Binder edits against a Phenylobacterium response regulatory domain

The target is a response regulatory domain-containing protein from an unclassified Phenylobacterium.

Target sequence: MVSSRRLEGKRILIVEDRYLLACDIAREVEALGGEVVGPFRSASQVLEKDNAFDVDLALLDIHLEGEFVYPIAEKLMQIGAPFIFLSGYELEELPEVWRDRMILAKPLTNRALTEALDRLDI

Starting minibinder sequence: MSRRERRERRRRLRYYRRLFRNGREILAASEGGSLEPDAVWSAGNPFDADEIADEVRAIAEELE

Predicted structure:
């Protein structure tokens, strides 16, 4: 096995409103040695918790039922914390204001996440 | 169906298969009384076997 524990010692926020999707993302983070913060099912849950943003990286599902994830992304930008948007099969584009941000397709793979970490210098 | 559409369909099927396997494992562990503490299950995301079973069922329908 040439996999690394690339996220050892790192805290990774996950925002995802479906149980199985959250579990899938969390397992990939844990396979790289990361500590999961959450997962949280809604943007409001995250915004209500002061310590939810004490993280090294956030993984944000674009599709949260009933809420937009972008207020979380705005907060992360303000504090300088890196984040990656996650998309399903039918979503390939972000609103124009976010179009330059990193986006990864689900299912999240070890390879794709590691490549994203390299680009973010994490 | 275009080449791009075939690639996206294959990716989606891989995704659903992975979710299906994970969901079945979670439900089996829960039924056997061996569900370990997991970062996924929190006050904001408490374990709900019925909801997980519904998600598994919906995914199985997509895999038909």
């Amino acid at each position: 096995m040439v996999s690394s524990r690339r996220l050892e010692g790192k805290r990774i926020l996950i925002v995802e409103d479906r149980y199985l999707l959250a579990c899938d993302i969390a397992r990939e983070v844990e396979a790289l040695g990361g500590e999961v913060v959450g997962p949280f099912r809604s943007a409001s849950q995250v915004l209500e918790k002061d310590n939810a943003f004490d993280v090294d990286l956030a993984l944000l599902d674009i599709h949260l039922e009933g809420e937009f994830v972008y207020p979380i992304a705005e907060k992360l930008m303000q504090i300088g914390a890196p984040f990656i948007f996650l998309s399903g099969y039918e979503l390939e584009e972000l609103p124009e204001v976010w179009r330059d941000r990193m986006i990864l397709a689900k299912p999240l793979t070890n390879r794709a996440l590691t490549e994203a970490l390299d680009r973010l210098d994490i | 169906m275009s080449r791009r559409e075939r690639r996206e369909r294959r990716r989606r099927l891989r995704y659903y298969r992975r979710l299906f396997r994970n969901g079945r494992e979670i439900l089996a562990a829960s039924e056997g009384g061996s569900l370990e503490p997991d970062a996924v299950w929190s006050a904001g995301n408490p374990f709900d076997a019925d909801e997980i079973a519904d998600e598994v069922r919906a995914i199985a329908e997509e895999l038909e």

All structures and outcomes here are computed rather than measured, and real binding may differ.

As long as Arg18→Glu/Ala39→Asp is included, the binder is predicted to fall far short of the starting design, which remains the baseline. Binder Arg18 forms salt bridges with target Asp24 and Glu28, while binder Ala39 grazes target Glu30. The variant has no reliable placement. Both edits bring acids toward acids, so repulsion is a likely cause.

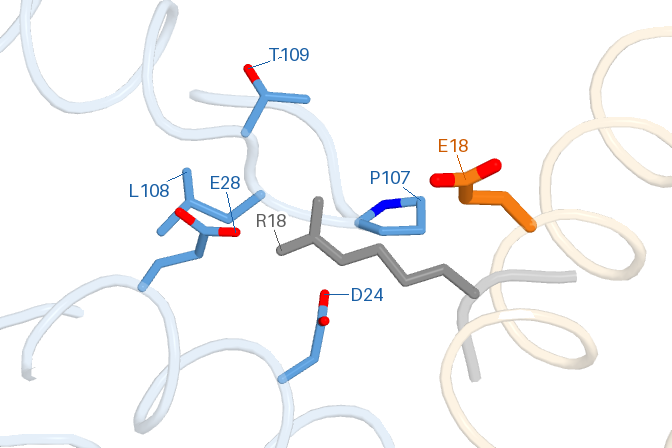
Arg18→Glu near target Asp24, Glu28 and Leu108, with the old side chain gray, the new one orange and target residues blue. Dashes in these pictures mark polar contacts in a single prediction; only those that persist from model to model count as bonds in the text.

As a result of Ile26→Phe/Glu51→Phe, much predicted affinity is lost, and no dependable complex emerges. Binder Ile26 rests on target Cys23, and binder Glu51 pairs with target Arg41. The rings may crowd the interface, and phenylalanine cannot keep the salt bridge.

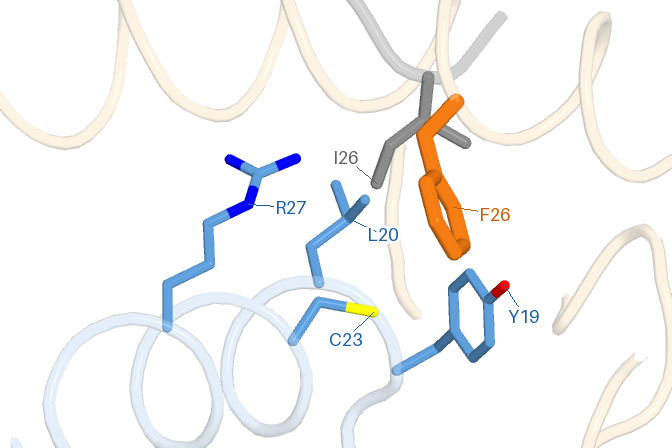
Ile26→Phe beside target Tyr19, Leu20, Cys23 and Arg27.

It seems that Glu8→Lys/Asn45→Phe/Glu55→Lys is highly unfavorable to modelled binding, leaving the binder's position uncertain. Binder Glu8 only brushes target Tyr89, binder Asn45 lies against target Tyr19 and Arg41, and binder Glu55 hydrogen-bonds to the target backbone at Tyr19 and Leu20. Lysine's side chain cannot accept those bonds, although any of the edits could contribute.

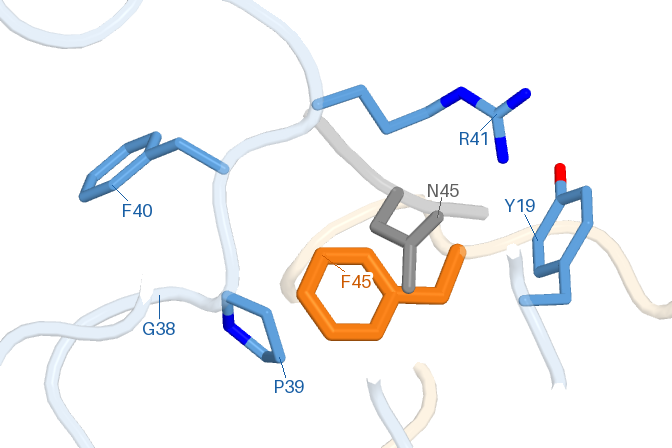
Asn45→Phe, overlaid on the baseline pose, near target Tyr19 and Arg41.

With Tyr15→Trp included, the binder is expected to outbind the baseline, and the edit is carried forward. The tyrosine lies against target Lys106 and Pro107. Tryptophan keeps these contacts, reaches target Leu21 and Tyr89, and hydrogen-bonds to target Asp24. The larger indole probably fills this site better while offering its NH to the carboxylate. The backbone of binder Glu8 also gains a hydrogen bond to target Tyr89.

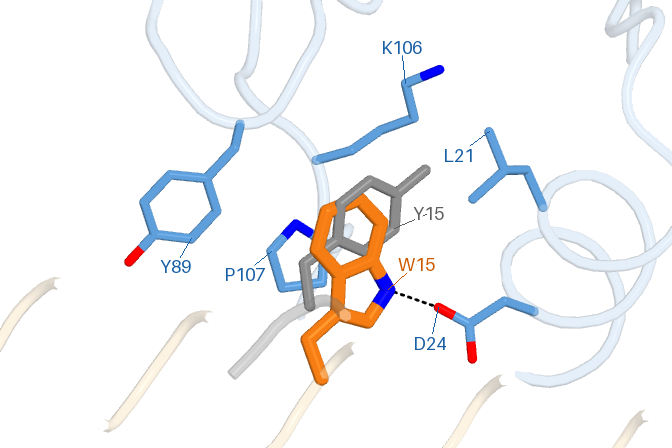
Tyr15→Trp among target Leu21, Asp24, Tyr89, Lys106 and Pro107.

As a result of Trp15→Glu, computed affinity drops sharply. Of the tryptophan's target partners, glutamate retains only Pro107. The binder shifts, and its Arg12 and Leu19 stop packing against target Tyr89 and Leu20, respectively. New contacts elsewhere apparently cannot make up for replacing a broad ring with an acid near target Asp24.

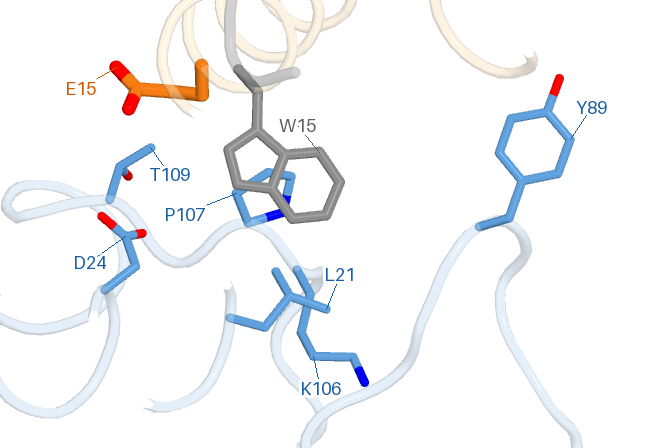
Trp15→Glu with target Leu21, Asp24, Tyr89 and Pro107.

Placed in the baseline, Glu55→Leu seems very damaging to predicted binding, and no convincing arrangement is found. Binder Glu55 here forms a salt bridge with target Arg18 as well as its hydrogen bonds to the backbone of target Tyr19 and Leu20. Leucine could supply only packing, which suggests that the carboxylate is what matters.

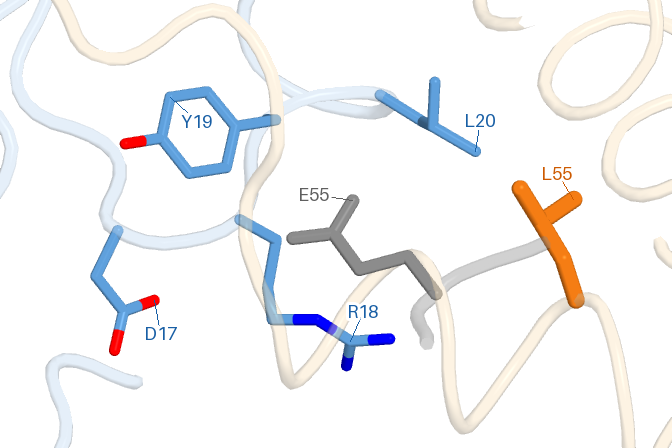
Glu55→Leu, overlaid on the baseline pose, beside target Arg18, Tyr19 and Leu20.

As long as it carries Ile26→His, the binder is predicted to trail the baseline badly. The isoleucine now only skims target Leu20 and Cys23, whereas histidine packs against and hydrogen-bonds to target Tyr19. The binder's loop gains contacts through Ala43 and Phe47, but its Asn45 leaves target Tyr19 and its Gly44 loses a backbone hydrogen bond to target Gln45. This exchange does not clearly explain so large a loss.

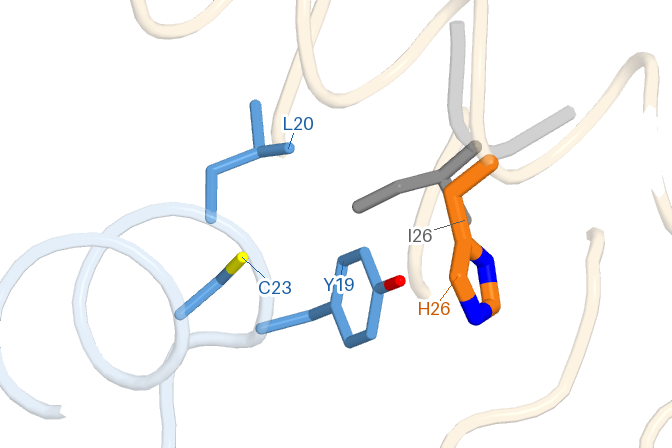
Ile26→His near target Tyr19, Leu20 and Cys23.

Following Leu19→Lys/Glu51→Arg/Ile52→Val, modelled affinity falls steeply, and the binder cannot be placed with confidence. Binder Leu19 sits against target Leu20, Leu21 and Asp24, a partly nonpolar patch that may suit lysine poorly. Arginine at binder position 51 would face target Arg41, the glutamate's salt-bridge partner, and valine at 52 offers less surface to target Tyr19. Their separate costs are unknown.

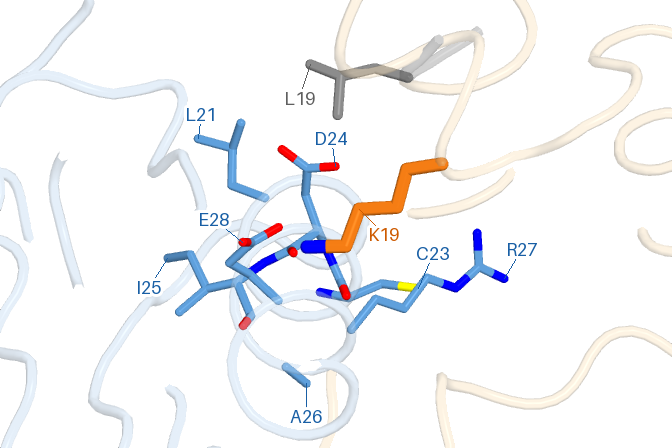
Leu19→Lys, overlaid on the baseline pose, near target Leu21, Cys23 and Asp24.

It seems that Asn22→Arg/Ala39→Tyr/Phe47→Leu is favorable to predicted binding, and this variant becomes the baseline. Where alanine hardly reaches the target, binder Tyr39 lies across target Cys23, Ala26 and Glu30, hydrogen-bonding to that glutamate and, through its backbone, to target Tyr19. Binder Leu47 also meets Tyr19, whereas phenylalanine has no lasting partner, and binder Trp41 gains contact with target Glu16, Asp17 and Arg18. Binder position 22, however, trades a hydrogen bond to target Arg27 for a close approach of like charges. A better-seated loop plausibly outweighs this and some contacts lost elsewhere, but no single edit can be credited.

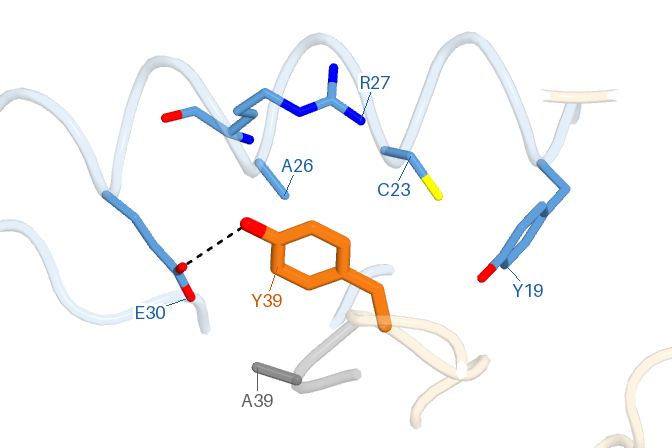
Ala39→Tyr beside target Tyr19, Cys23, Ala26 and Glu30.

With Leu19→Phe included, the binder is expected to underperform the baseline by a wide margin, and its orientation becomes uncertain. The leucine rests against target Leu20 and Asp24. Phenylalanine is also nonpolar, so the likelier problem is a rigid ring too bulky for the space.

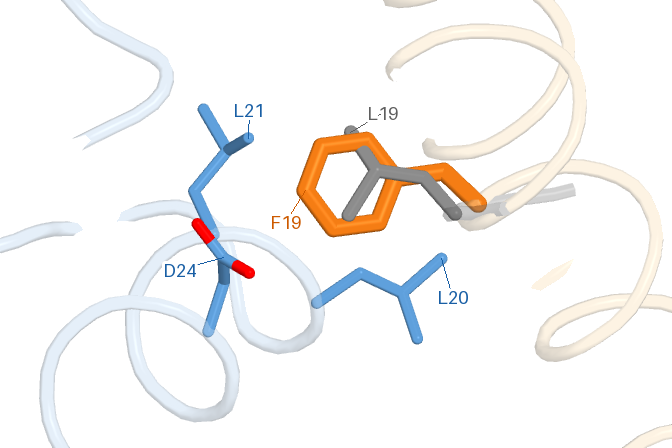
Leu19→Phe near target Leu20, Leu21 and Asp24.

As a result of Trp41→Arg/Ala43→Tyr, a great deal of computed affinity is lost. Binder Trp41 nestles among target Glu16 through Tyr19, Ala22, and Pro39 through Arg41, while arginine finds no stable partner. Binder Ala43 touches target Phe40 and Gln45, but tyrosine instead occupies much of the vacated tryptophan site and hydrogen-bonds to the backbone there. Binder Tyr39 and Ser42 lose their backbone hydrogen bonds to target Tyr19 and Pro39, respectively, suggesting that the substitute ring fits only by pulling the loop out of register.

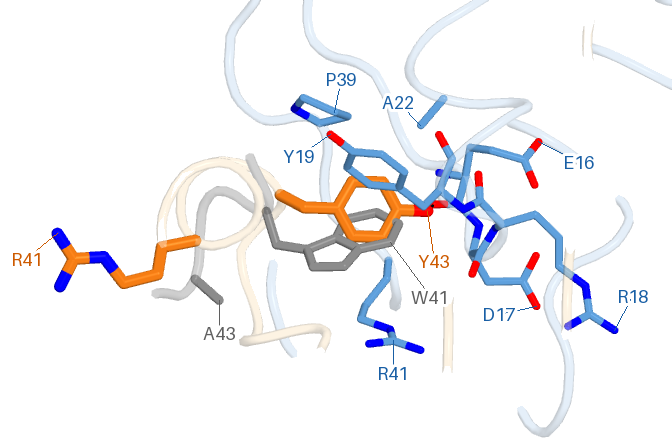
Trp41→Arg/Ala43→Tyr, with the baseline binder overlaid on the variant's pose, among target Glu16, Tyr19, Pro39 and Arg41.

Placed in the baseline, Tyr16→Phe/Ser42→Gln appears to improve predicted binding, and both edits are kept. Binder Tyr16 only grazes target Tyr89, and phenylalanine makes no lasting contact. Binder Gln42, like serine, lies against target Gly38 and Phe40 and shares a backbone hydrogen bond with target Pro39. The edited residues' contacts thus do not explain the gain. It may be indirect, since binder Arg22 now forms a salt bridge with target Asp24 and packs against target Arg27.

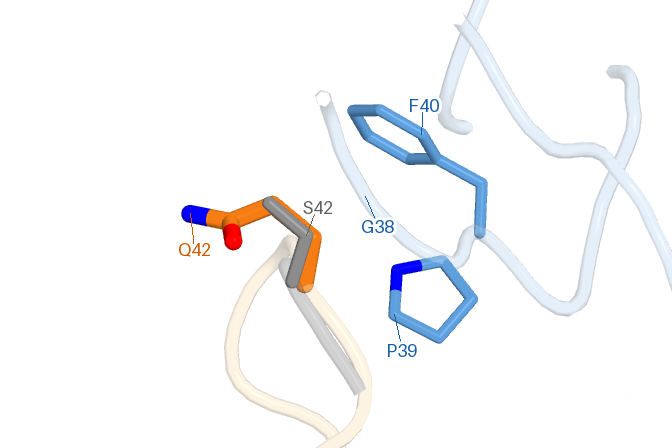
Ser42→Gln beside target Gly38, Pro39 and Phe40.

As long as Trp41→Gly/Ile52→Met/Glu55→Trp is included, the binder is predicted to bind far more weakly, with no trustworthy placement. Glycine would empty the broad site that binder Trp41 fills, and tryptophan at 55 cannot accept the glutamate's hydrogen bonds from the target backbone. Either could account for the loss, obscuring any effect of methionine where binder Ile52 meets target Tyr19.

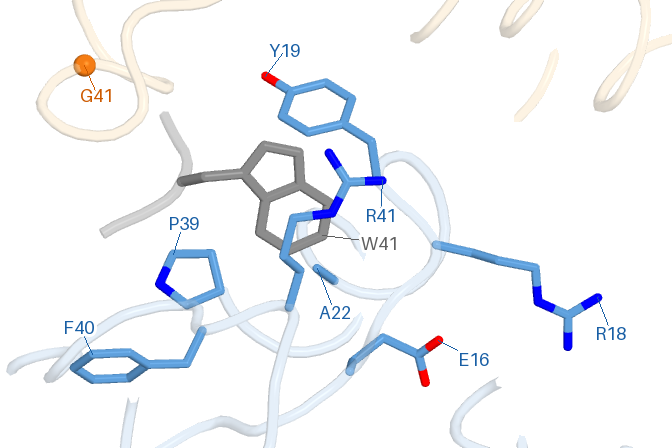
Trp41→Gly, overlaid on the baseline pose, among target Arg18, Tyr19, Ala22 and Pro39.

As a result of Ala43→Tyr alone, modelled affinity declines greatly. With binder Trp41 still present, the tyrosine lies against target Phe40 and Lys49, giving up the alanine's contact with target Gln45. Binder Asn45 also loses its hydrogen bond to that glutamine. A small side chain probably lets this stretch of loop sit closer to the target.

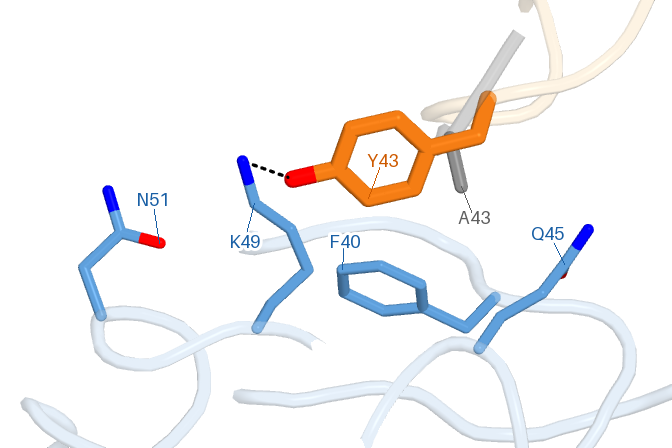
Ala43→Tyr near target Phe40, Gln45 and Lys49.

It seems that Trp15→Glu/Leu47→Ser/Glu55→Met is strongly unfavorable to computed binding, and no well-defined complex results. The edits remove the indole that bonds to target Asp24, the leucine against target Tyr19, and the carboxylate at the backbone of target Tyr19 and Leu20. The loss agrees with the earlier single edits at binder positions 15 and 55, so it says little about serine at 47.

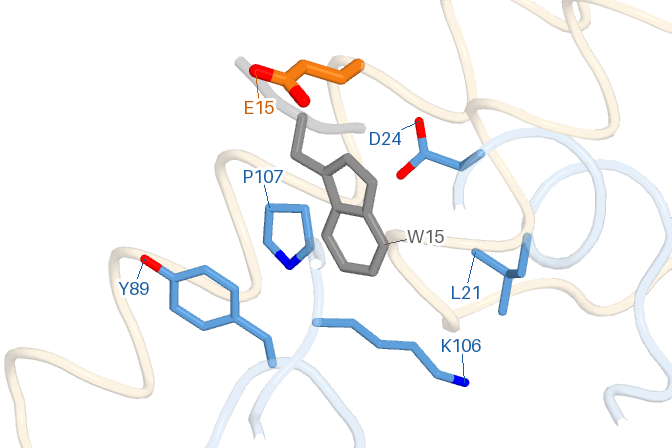
Trp15→Glu, overlaid on the baseline pose, with target Leu21, Asp24, Tyr89 and Pro107.

With Leu19→Ile/Tyr39→Met/Glu55→Arg included, the binder is expected to fall far behind the baseline, and its position is unresolved. Isoleucine branches differently from the leucine lying against target Leu20, and methionine lacks the tyrosine's hydroxyl for target Glu30. Arginine would bring positive charge near target Arg18 and forfeit the glutamate's bonds to the target backbone. Any of these may contribute.

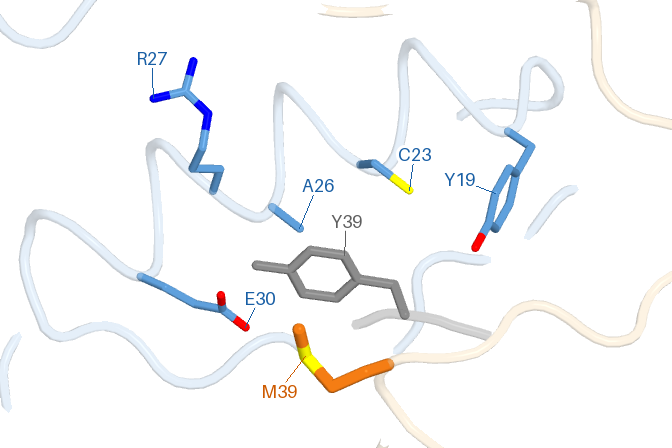
Tyr39→Met beside target Cys23, Ala26, Arg27 and Glu30.

The best design overall carries Tyr15→Trp/Tyr16→Phe/Asn22→Arg/Ala39→Tyr/Ser42→Gln/Phe47→Leu. It is predicted to bind far better than the starting design, with a confidently modelled interface.

Final sequence: MSRRERRERRRRLRWFRRLFRRGREILAASEGGSLEPDYVWQAGNPLDADEIADEVRAIAEELE

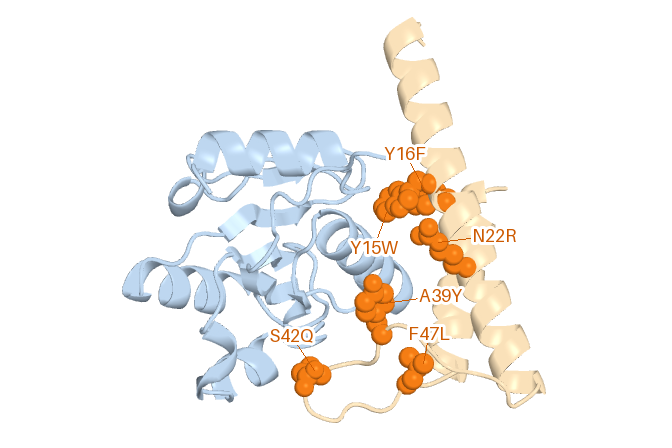
The whole final complex, with the target pale blue, the binder pale orange and side chains that differ from the start as orange spheres.

On the binder's first helix, the predictions favor tryptophan at 15, spanning target Leu21, Tyr89 and Pro107 while bonding to target Asp24, and leucine rather than phenylalanine at 19. Binder arginines at 18 and 22 complement the same aspartate, although neither is tested alone. On the second helix, the predictions favor glutamate at 55 to accept hydrogen bonds from the backbone of target Tyr19 and Leu20 and, less certainly, glutamate at 51 opposite target Arg41.

In the binder's loop, the favored arrangement has Trp41 filling the site between target Tyr19 and Pro39, a backbone hydrogen bond from position 42, and a small residue at 43. Binder Tyr39 and Leu47 belong to this arrangement too, though the evidence for them, as for Trp41, comes from combined edits. The predictions argue against acids facing target Asp24, against losing the carboxylate at binder position 55, and against the rings tried at binder positions 19, 26 and 43, even where they make new contacts.